# Fitting a minibinder to a patchwork of charge and grease

How does a small protein hold on to a surface where acidic side chains sit right beside oily ones? Covering a hydrophobic patch is usually favorable, but burying a carboxylate without a partner is costly. That is the problem posed by this site on a Viridibacillus protein containing a restriction system Mrr-like N-terminal domain.

The target sequence: MSKEQYHAGNSLTLRLRKSDEGIMRWAGAQSEIGDSIRFLIEQEIQRNGFKDLSLEIKNKRPILPTSTDIEPNLLAYLYNRNEPVAINDAYEEMRELFEITEDEARITVRDGQEPQWKNNVRWASQQLNIKNFIRKDSQYGYWEISEDGKVYYEKTQNNITMQKEVAHKPI

The starting minibinder, 75 residues long: MEIIDYVVAYRKRLPDGRVRPVATVLAASEDESDEEIVRRAEALVAADGGVVVRVRTLDPDPRVLYLNPDARRLV

Predicted complex (target, then binder):
Amino acid sequence: MSKEQYHAGNSLTLRLRKSDEGIMRWAGAQSEIGDSIRFLIEQEIQRNGFKDLSLEIKNKRPILPTSTDIEPNLLAYLYNRNEPVAINDAYEEMRELFEITEDEARITVRDGQEPQWKNNVRWASQQLNIKNFIRKDSQYGYWEISEDGKVYYEKTQNNITMQKEVAHKPI
Amino acid sequence: MEIIDYVVAYRKRLPDGRVRPVATVLAASEDESDEEIVRRAEALVAADGGVVVRVRTLDPDPRVLYLNPDARRLV
Repeated sequence: MSKEQYHAGNSLTLRLRKSDEGIMRWAGAQSEIGDSIRFLIEQEIQRNGFKDLSLEIKNKRPILPTSTDIEPNLLAYLYNRNEPVAINDAYEEMRELFEITEDEARITVRDGQEPQWKNNVRWASQQLNIKNFIRKDSQYGYWEISEDGKVYYEKTQNNITMQKEVAHKPI
Repeated sequence: MEIIDYVVAYRKRLPDGRVRPVATVLAASEDESDEEIVRRAEALVAADGGVVVRVRTLDPDPRVLYLNPDARRLV
């Protein structure tokens, strides 16, 4: 909920982005753009009241796996490779494992400088590194599972298998 | 007995109606059949509110056990 108050004489400002070409053309077609905008806003109020339309934009954006979703899959990948892997290969493998679509891959951060999914993989690798599951002596641009990472992963693997194999029907 | 890791890619519907791509690892004995692995994957994913997209081995030249790419369009 907004805490801001607006008064007569205040301005509402929209900074146009490079991707707003449709808005730019629409604006150029209006002889009195202030009136056109007021009309649209009053129509929206009449239809939906004071609905926060910015939440609808968030709800329609594709969402990506979080770094928390990626972390165990990245560890599993490094474990199963059990050798140095190029970071770019690990990025592509994570994209492939999650079946990330082209539309999802186009989502960016930092004003279009970086794909969000790659950023999420990097955050997952930072968590593995903080946990000492990635070797510190790896060549630049490479990840390799550490011995601590192997021990942790094998315990996780055994616990999952043990729980499923010994799970019985209640008697 | 050898344990084989599989990756289960799926789409999970969130309470707000949005759909999130998820993947999880499923460990299984080498003696378990592909059909059993796919059933376990479907059960695991259904319990998490999802629909399976793909099940495959986790190695550089993966073997695909199941593929339903239409599940990626849960929006």

Nothing here is measured in a lab: every structure and every verdict is a computed prediction.

The binder meets the target's helices and loops mainly through three strands. On the target, Leu97 and Phe98 lie among Glu93, Glu96, Glu99 and Glu104, with more nonpolar surface around Ile63 and Ile160. Each candidate changes the binder and is compared with the running best.

## 1. What does V22M do on the second strand?

The binder's Val22 only grazes the target's Phe98. With methionine there, the candidate comes out ahead in the prediction and becomes the running best.

Met22 rests against the target's Asp69, and nearby binder Arg20 gains contact with Leu64 and Pro65, although binder Ile3 loses Gln157. The longer, flexible side chain probably reaches surface that valine cannot.

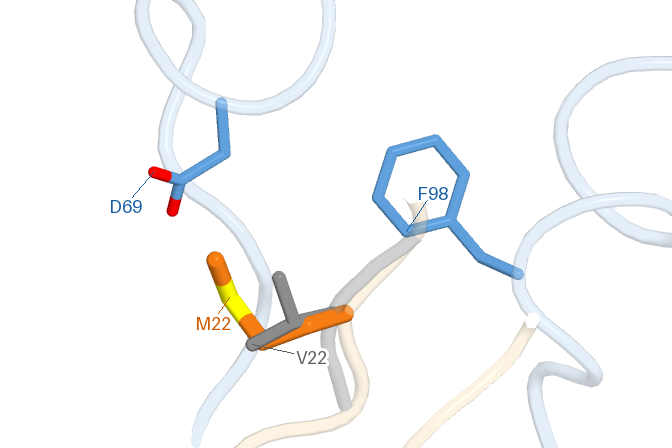
V22M near Asp69 and Phe98, with the old side chain in gray, the new one in orange and target residues in blue. The close-ups each come from a single predicted structure, whose polar contacts are dashed; the text counts only contacts that most of the models share.

## 2. How does R72H affect a loop contact?

Arg72, in a binder loop, lies against the target's Glu99 and forms a salt bridge with it. Predicted affinity holds about steady with histidine, and the running best stays.

His72 makes no lasting contact with the target. The bridge seems to contribute little, as is common for ion pairs that compete with water.

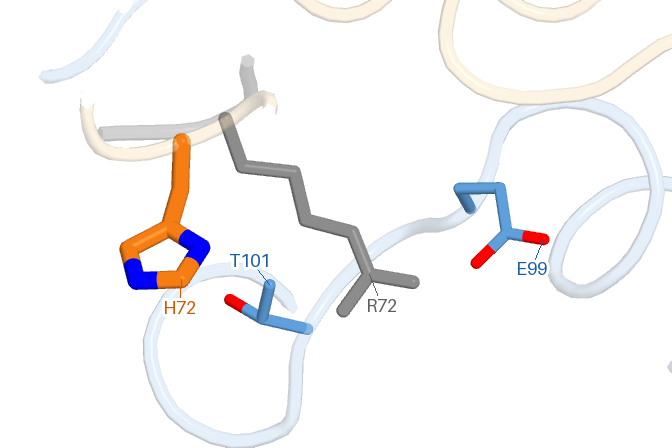
R72H beside the target's Glu99 and Thr101.

## 3. What do R18F and A27F bring?

Both positions are on the second strand, where Arg18 leans on the target's Asn59 and Ile63, and Ala27 just reaches Ile160. The pair is favored by the calculation and carried forward.

Phe18 keeps the Ile63 contact, while Phe27 settles against the target's Tyr153, Thr156, Gln157 and Ile160. Covering this helical patch with a ring is the likeliest benefit, though neither change is tested alone.

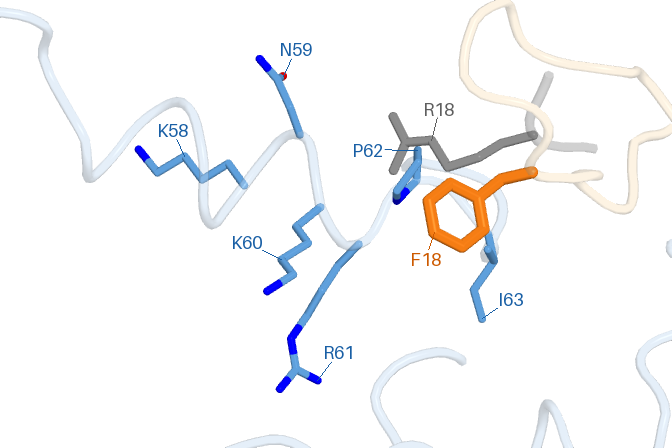
R18F alongside the target stretch from Lys58 to Ile63.

## 4. How do the aromatics D5F and R40Y fare?

Asp5, on the first strand, hydrogen bonds to the target's Asn80, Tyr153 and Gln157. Arg40, in the binder's helix, brushes Ile160. Predicted affinity falls sharply, and both changes are dropped.

Phe5 touches Tyr153 and Gln157 but cannot make those hydrogen bonds. Tyr40 meets the target's Lys164, and binder Phe27 trades Tyr153 and Thr156 for Thr161 and Lys164. Losing the polar network is a plausible cause, although Tyr40 may share the blame.

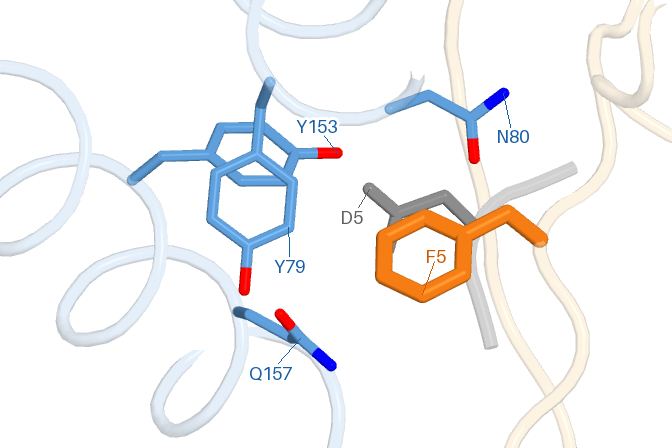
D5F among the target's Tyr79, Asn80, Tyr153 and Gln157.

## 5. What happens when P21D adds a charge?

Pro21, on the second strand, nestles against the target's Pro65, Ile100 and Glu104. The aspartate candidate comes out far behind in the prediction and is set aside.

The binder can no longer be placed with confidence, so there are no new contacts to read. Aspartate may be repelled by Glu104, and it also gives up proline's nonpolar ring and backbone restraint.

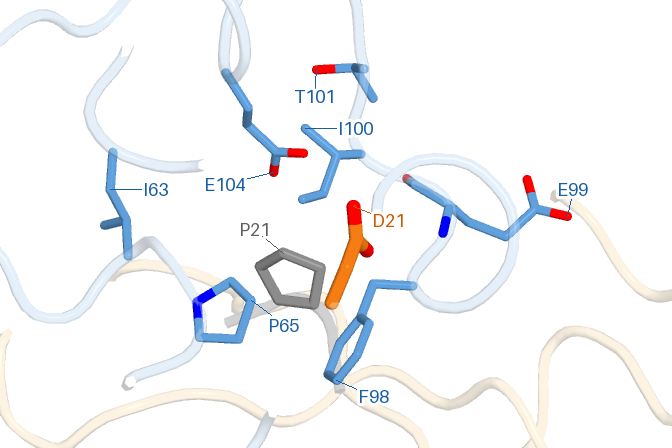
P21D laid onto the running best's pose, near the target's Pro65, Ile100 and Glu104.

## 6. Where do P21L and R54H lead?

Leucine replaces the same proline. On the third strand, histidine replaces Arg54, which forms salt bridges with the target's Glu96 and Glu99 and hydrogen bonds to the Glu96 backbone. The combination is strongly disfavored by the calculation.

No reliable binding arrangement emerges. Hydrophobicity alone may be insufficient at position 21, but the shorter, mostly neutral histidine could also account for the loss.

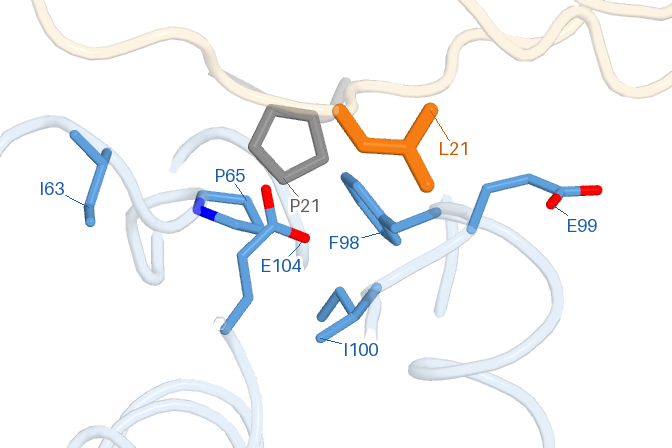
P21L superimposed on the running best's pose, with the target's Pro65, Phe98 and Ile100.

## 7. What comes of P15A with F27E?

The binder's Pro15 sits in a loop with no steady target contact, whereas Phe27 covers the patch from Tyr153 to Ile160. Predicted affinity falls steeply, so the running best stands.

The binder shifts, neither new residue holds on to the target, and binder Asp5 loses its hydrogen bond to Gln157. Replacing a well-packed ring with a water-loving carboxylate probably matters more than the loop change.

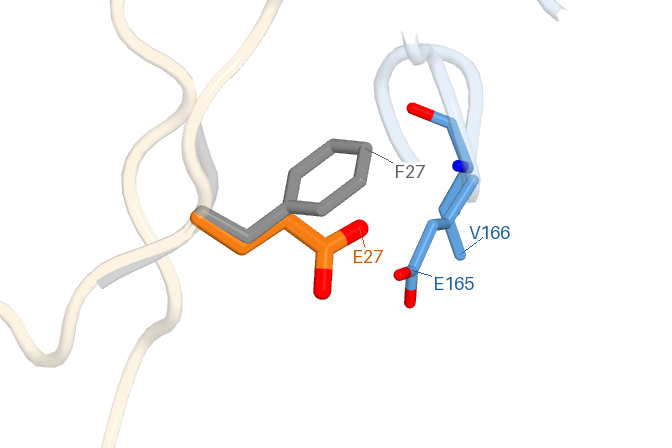
F27E with the old binder laid onto the new pose, near the target's Glu165 and Val166.

## 8. How does the site respond to P21W and R54L?

Tryptophan takes Pro21's place by the target's Pro65 and Ile100, and leucine takes Arg54's by Glu96 and Glu99. This candidate lands far behind in the prediction.

Its pose is too uncertain to interpret. Tryptophan may be too bulky, and leucine cannot pair with glutamates, but the two effects cannot be separated.

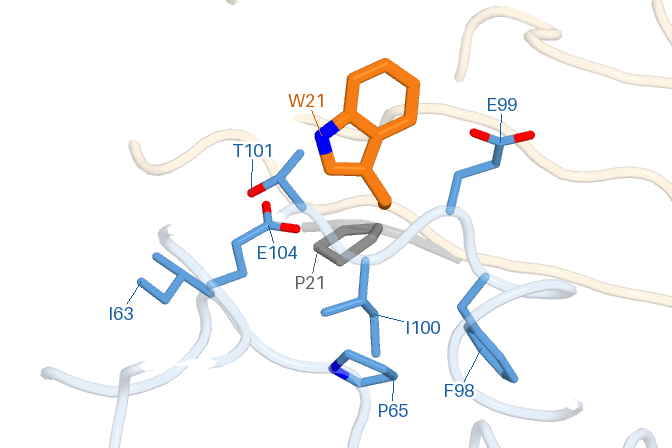
P21W overlaid on the running best's pose, among the target's Ile63, Pro65, Ile100 and Glu104.

## 9. What is the effect of V7Y and L58P?

Val7, on the binder's first strand, and Leu58, in a loop, both touch the target's Leu97. Predicted affinity falls, though less drastically, and neither change is kept.

Tyr7 retains Leu97 and hydrogen bonds to the target's Asn80 and the backbone of Ala76, while Pro58 meets Asn80. These added contacts do not explain the decline. Proline might strain the loop, or tyrosine might crowd its neighbors.

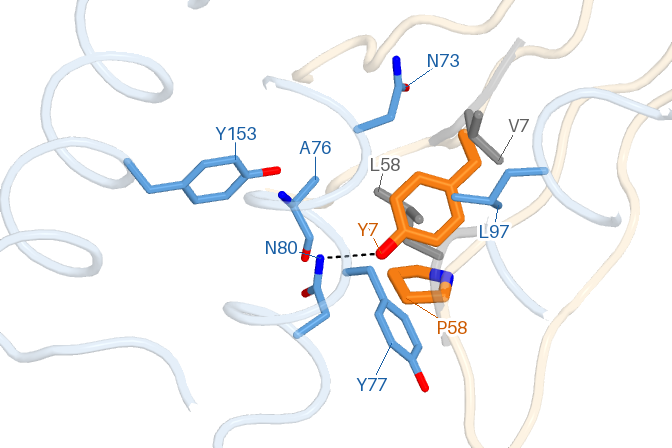
V7Y and L58P near the target's Ala76, Asn80 and Leu97.

## 10. What about smaller side chains, P21A and R56T?

Alanine removes the proline ring next to the target's Pro65. Threonine replaces third-strand Arg56, which pairs with Glu93 and Glu96. The candidate is heavily disfavored by the calculation.

The binder moves, with Ala21 making a backbone-to-backbone hydrogen bond to the target's Ile63 and Thr56 finding no steady partner. The lost salt bridges may matter. Still, charged, bulky and small replacements for Pro21 all accompany large losses, suggesting that its particular shape counts.

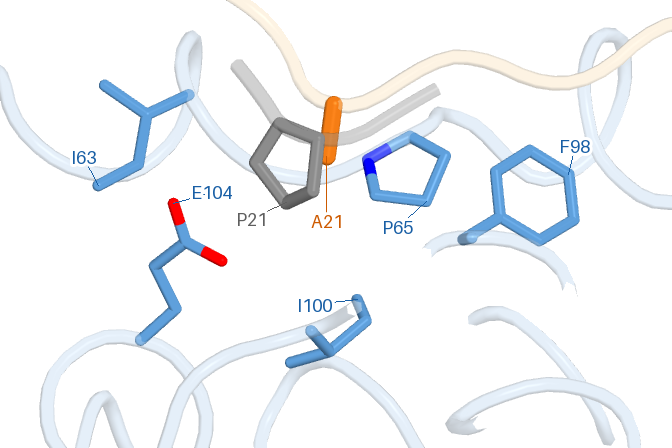
P21A with the target's Ile63, Pro65, Phe98, Ile100 and Glu104.

## 11. How do I3S and A9Y alter the first strand?

The binder's Ile3 rests on the target's Thr161, and Ala9 lightly touches Leu97 and Glu99. Predicted affinity falls a long way, leaving the running best in place.

The prediction settles on no trustworthy complex. There may be no room for tyrosine at position 9, though serine also sacrifices isoleucine's nonpolar surface.

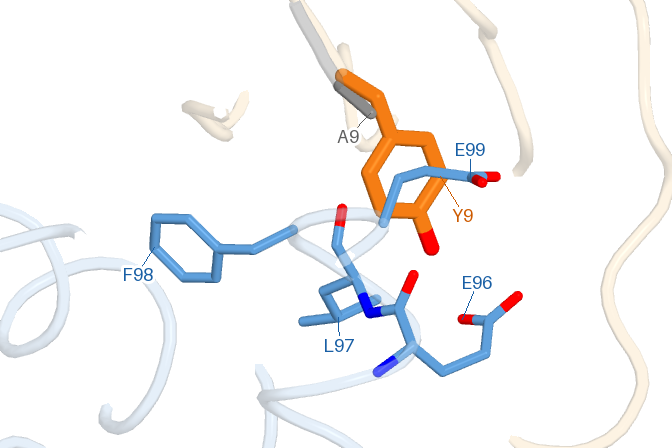
A9Y placed on the running best's pose, facing target residues Glu96 to Glu99.

## 12. What follows from V7S and V53Y?

Val7 contacts the target's Leu97, and Val53, on the third strand, contacts Glu99. This candidate comes out ahead in the prediction, and both changes join the running best.

Ser7 only skims Leu97, while Tyr53 stays against Glu99. Elsewhere, binder Arg11 gains a hydrogen bond to the Phe98 backbone, and binder Arg72 takes over its salt bridge to Glu104. The benefit may lie in that rearrangement, since contacts at the changed positions offer little explanation.

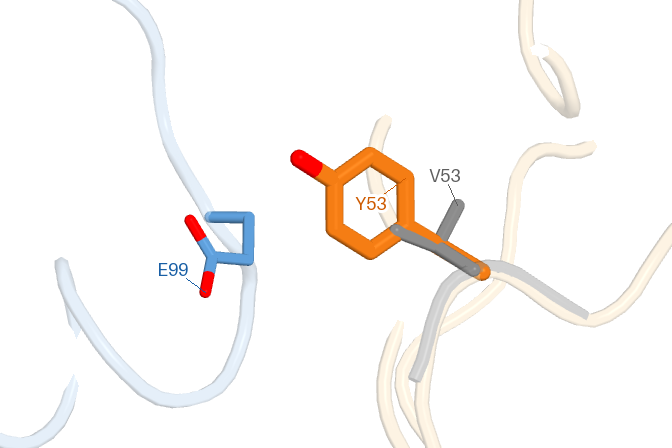
V53Y next to the target's Glu99.

## 13. How does S7V combine with R11Y?

Ser7, at the edge of the target's Leu97, returns to valine. Tyrosine replaces first-strand Arg11, which hydrogen bonds to the backbone of Phe98 and Glu99. The pair is strongly disfavored by the calculation and discarded.

No dependable pose remains. Because valine appears in earlier running bests, suspicion falls on Tyr11, which probably cannot reproduce arginine's hold on the backbone.

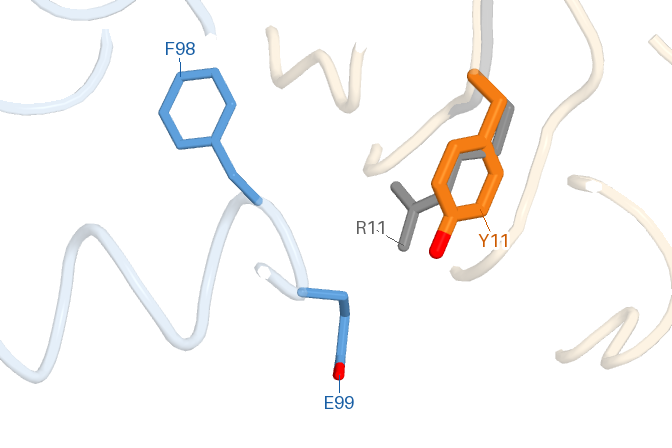
R11Y laid onto the running best's pose, by the target's Phe98 and Glu99.

## 14. What do M1Y and R40W do at the margins?

Met1, at the binder's tip, hardly meets the target's Thr161, and helical Arg40 is similarly peripheral to Ile160. The candidate comes out far behind in the prediction and is not kept.

Its placement is uncertain, and such faint original contacts do not explain the loss. Both candidates with an aromatic at position 40 fare poorly, but each carries a second change.

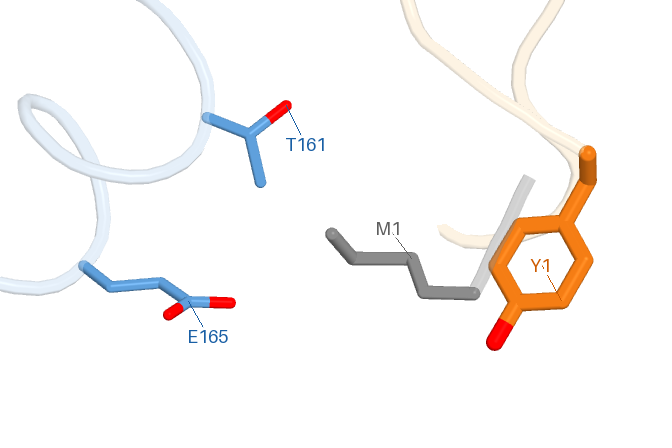
M1Y superimposed on the running best's pose, near the target's Thr161 and Glu165.

## 15. Where do V19E and Y53V leave the design?

Val19, on the second strand, grazes the target's Ile63 and Glu104, while Tyr53 lies against Glu99. Predicted affinity is essentially unchanged, so the running best stays.

Glu19 scarcely reaches Glu104, and Val53 still contacts Glu99. Binder Arg11 regains its bridge to Glu104 as Arg54 loses its bridge to Glu96. Tyrosine seems dispensable at position 53, unless Glu19 compensates for its removal.

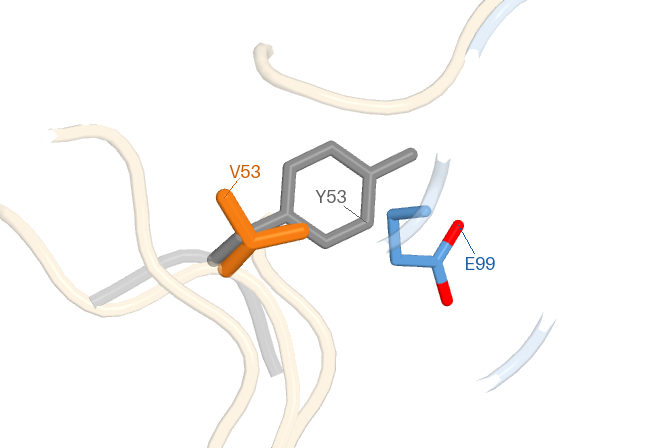
Y53V beside the target's Glu99.

## What does this target want from a binder?

The overall best is candidate 12, which carries V7S, R18F, V22M, A27F and V53Y. It comes out far ahead of the start in the prediction, with a confidently modelled interface.

Its sequence: MEIIDYSVAYRKRLPDGFVRPMATVLFASEDESDEEIVRRAEALVAADGGVVYRVRTLDPDPRVLYLNPDARRLV

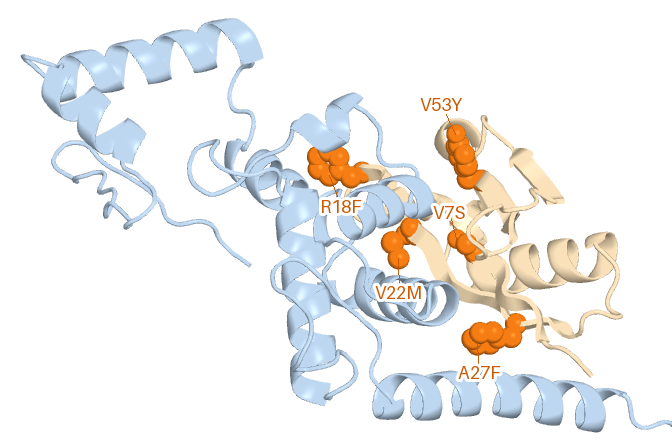
The final complex, with the target in pale blue, the binder in pale orange and side chains that differ from the start as orange spheres.

The predictions favor nonpolar side chains along the binder's second strand: Phe18 on the target's Ile63, Pro21 on Pro65, Met22 against Asp69, and Phe27 across the patch from Tyr153 to Ile160. Only the preferences for proline and methionine rest on single changes.

They also favor matched polar partners. Binder Asp5 hydrogen bonds to Asn80, Tyr153 and Gln157, Arg11 holds the backbone of Phe98 and Glu99, and Arg54 and Arg56 answer the acidic cluster of Glu93, Glu96 and Glu99. Binder positions 19, 53 and 72 look more forgiving.

The calculations argue against replacing Pro21, putting an acid at position 27 or stripping those polar anchors. More tentatively, they favor small residues at positions 7 and 9 and no aromatics at 1 and 40. Added bulk appears to pay where it covers open target surface and leaves the hydrogen bonds intact.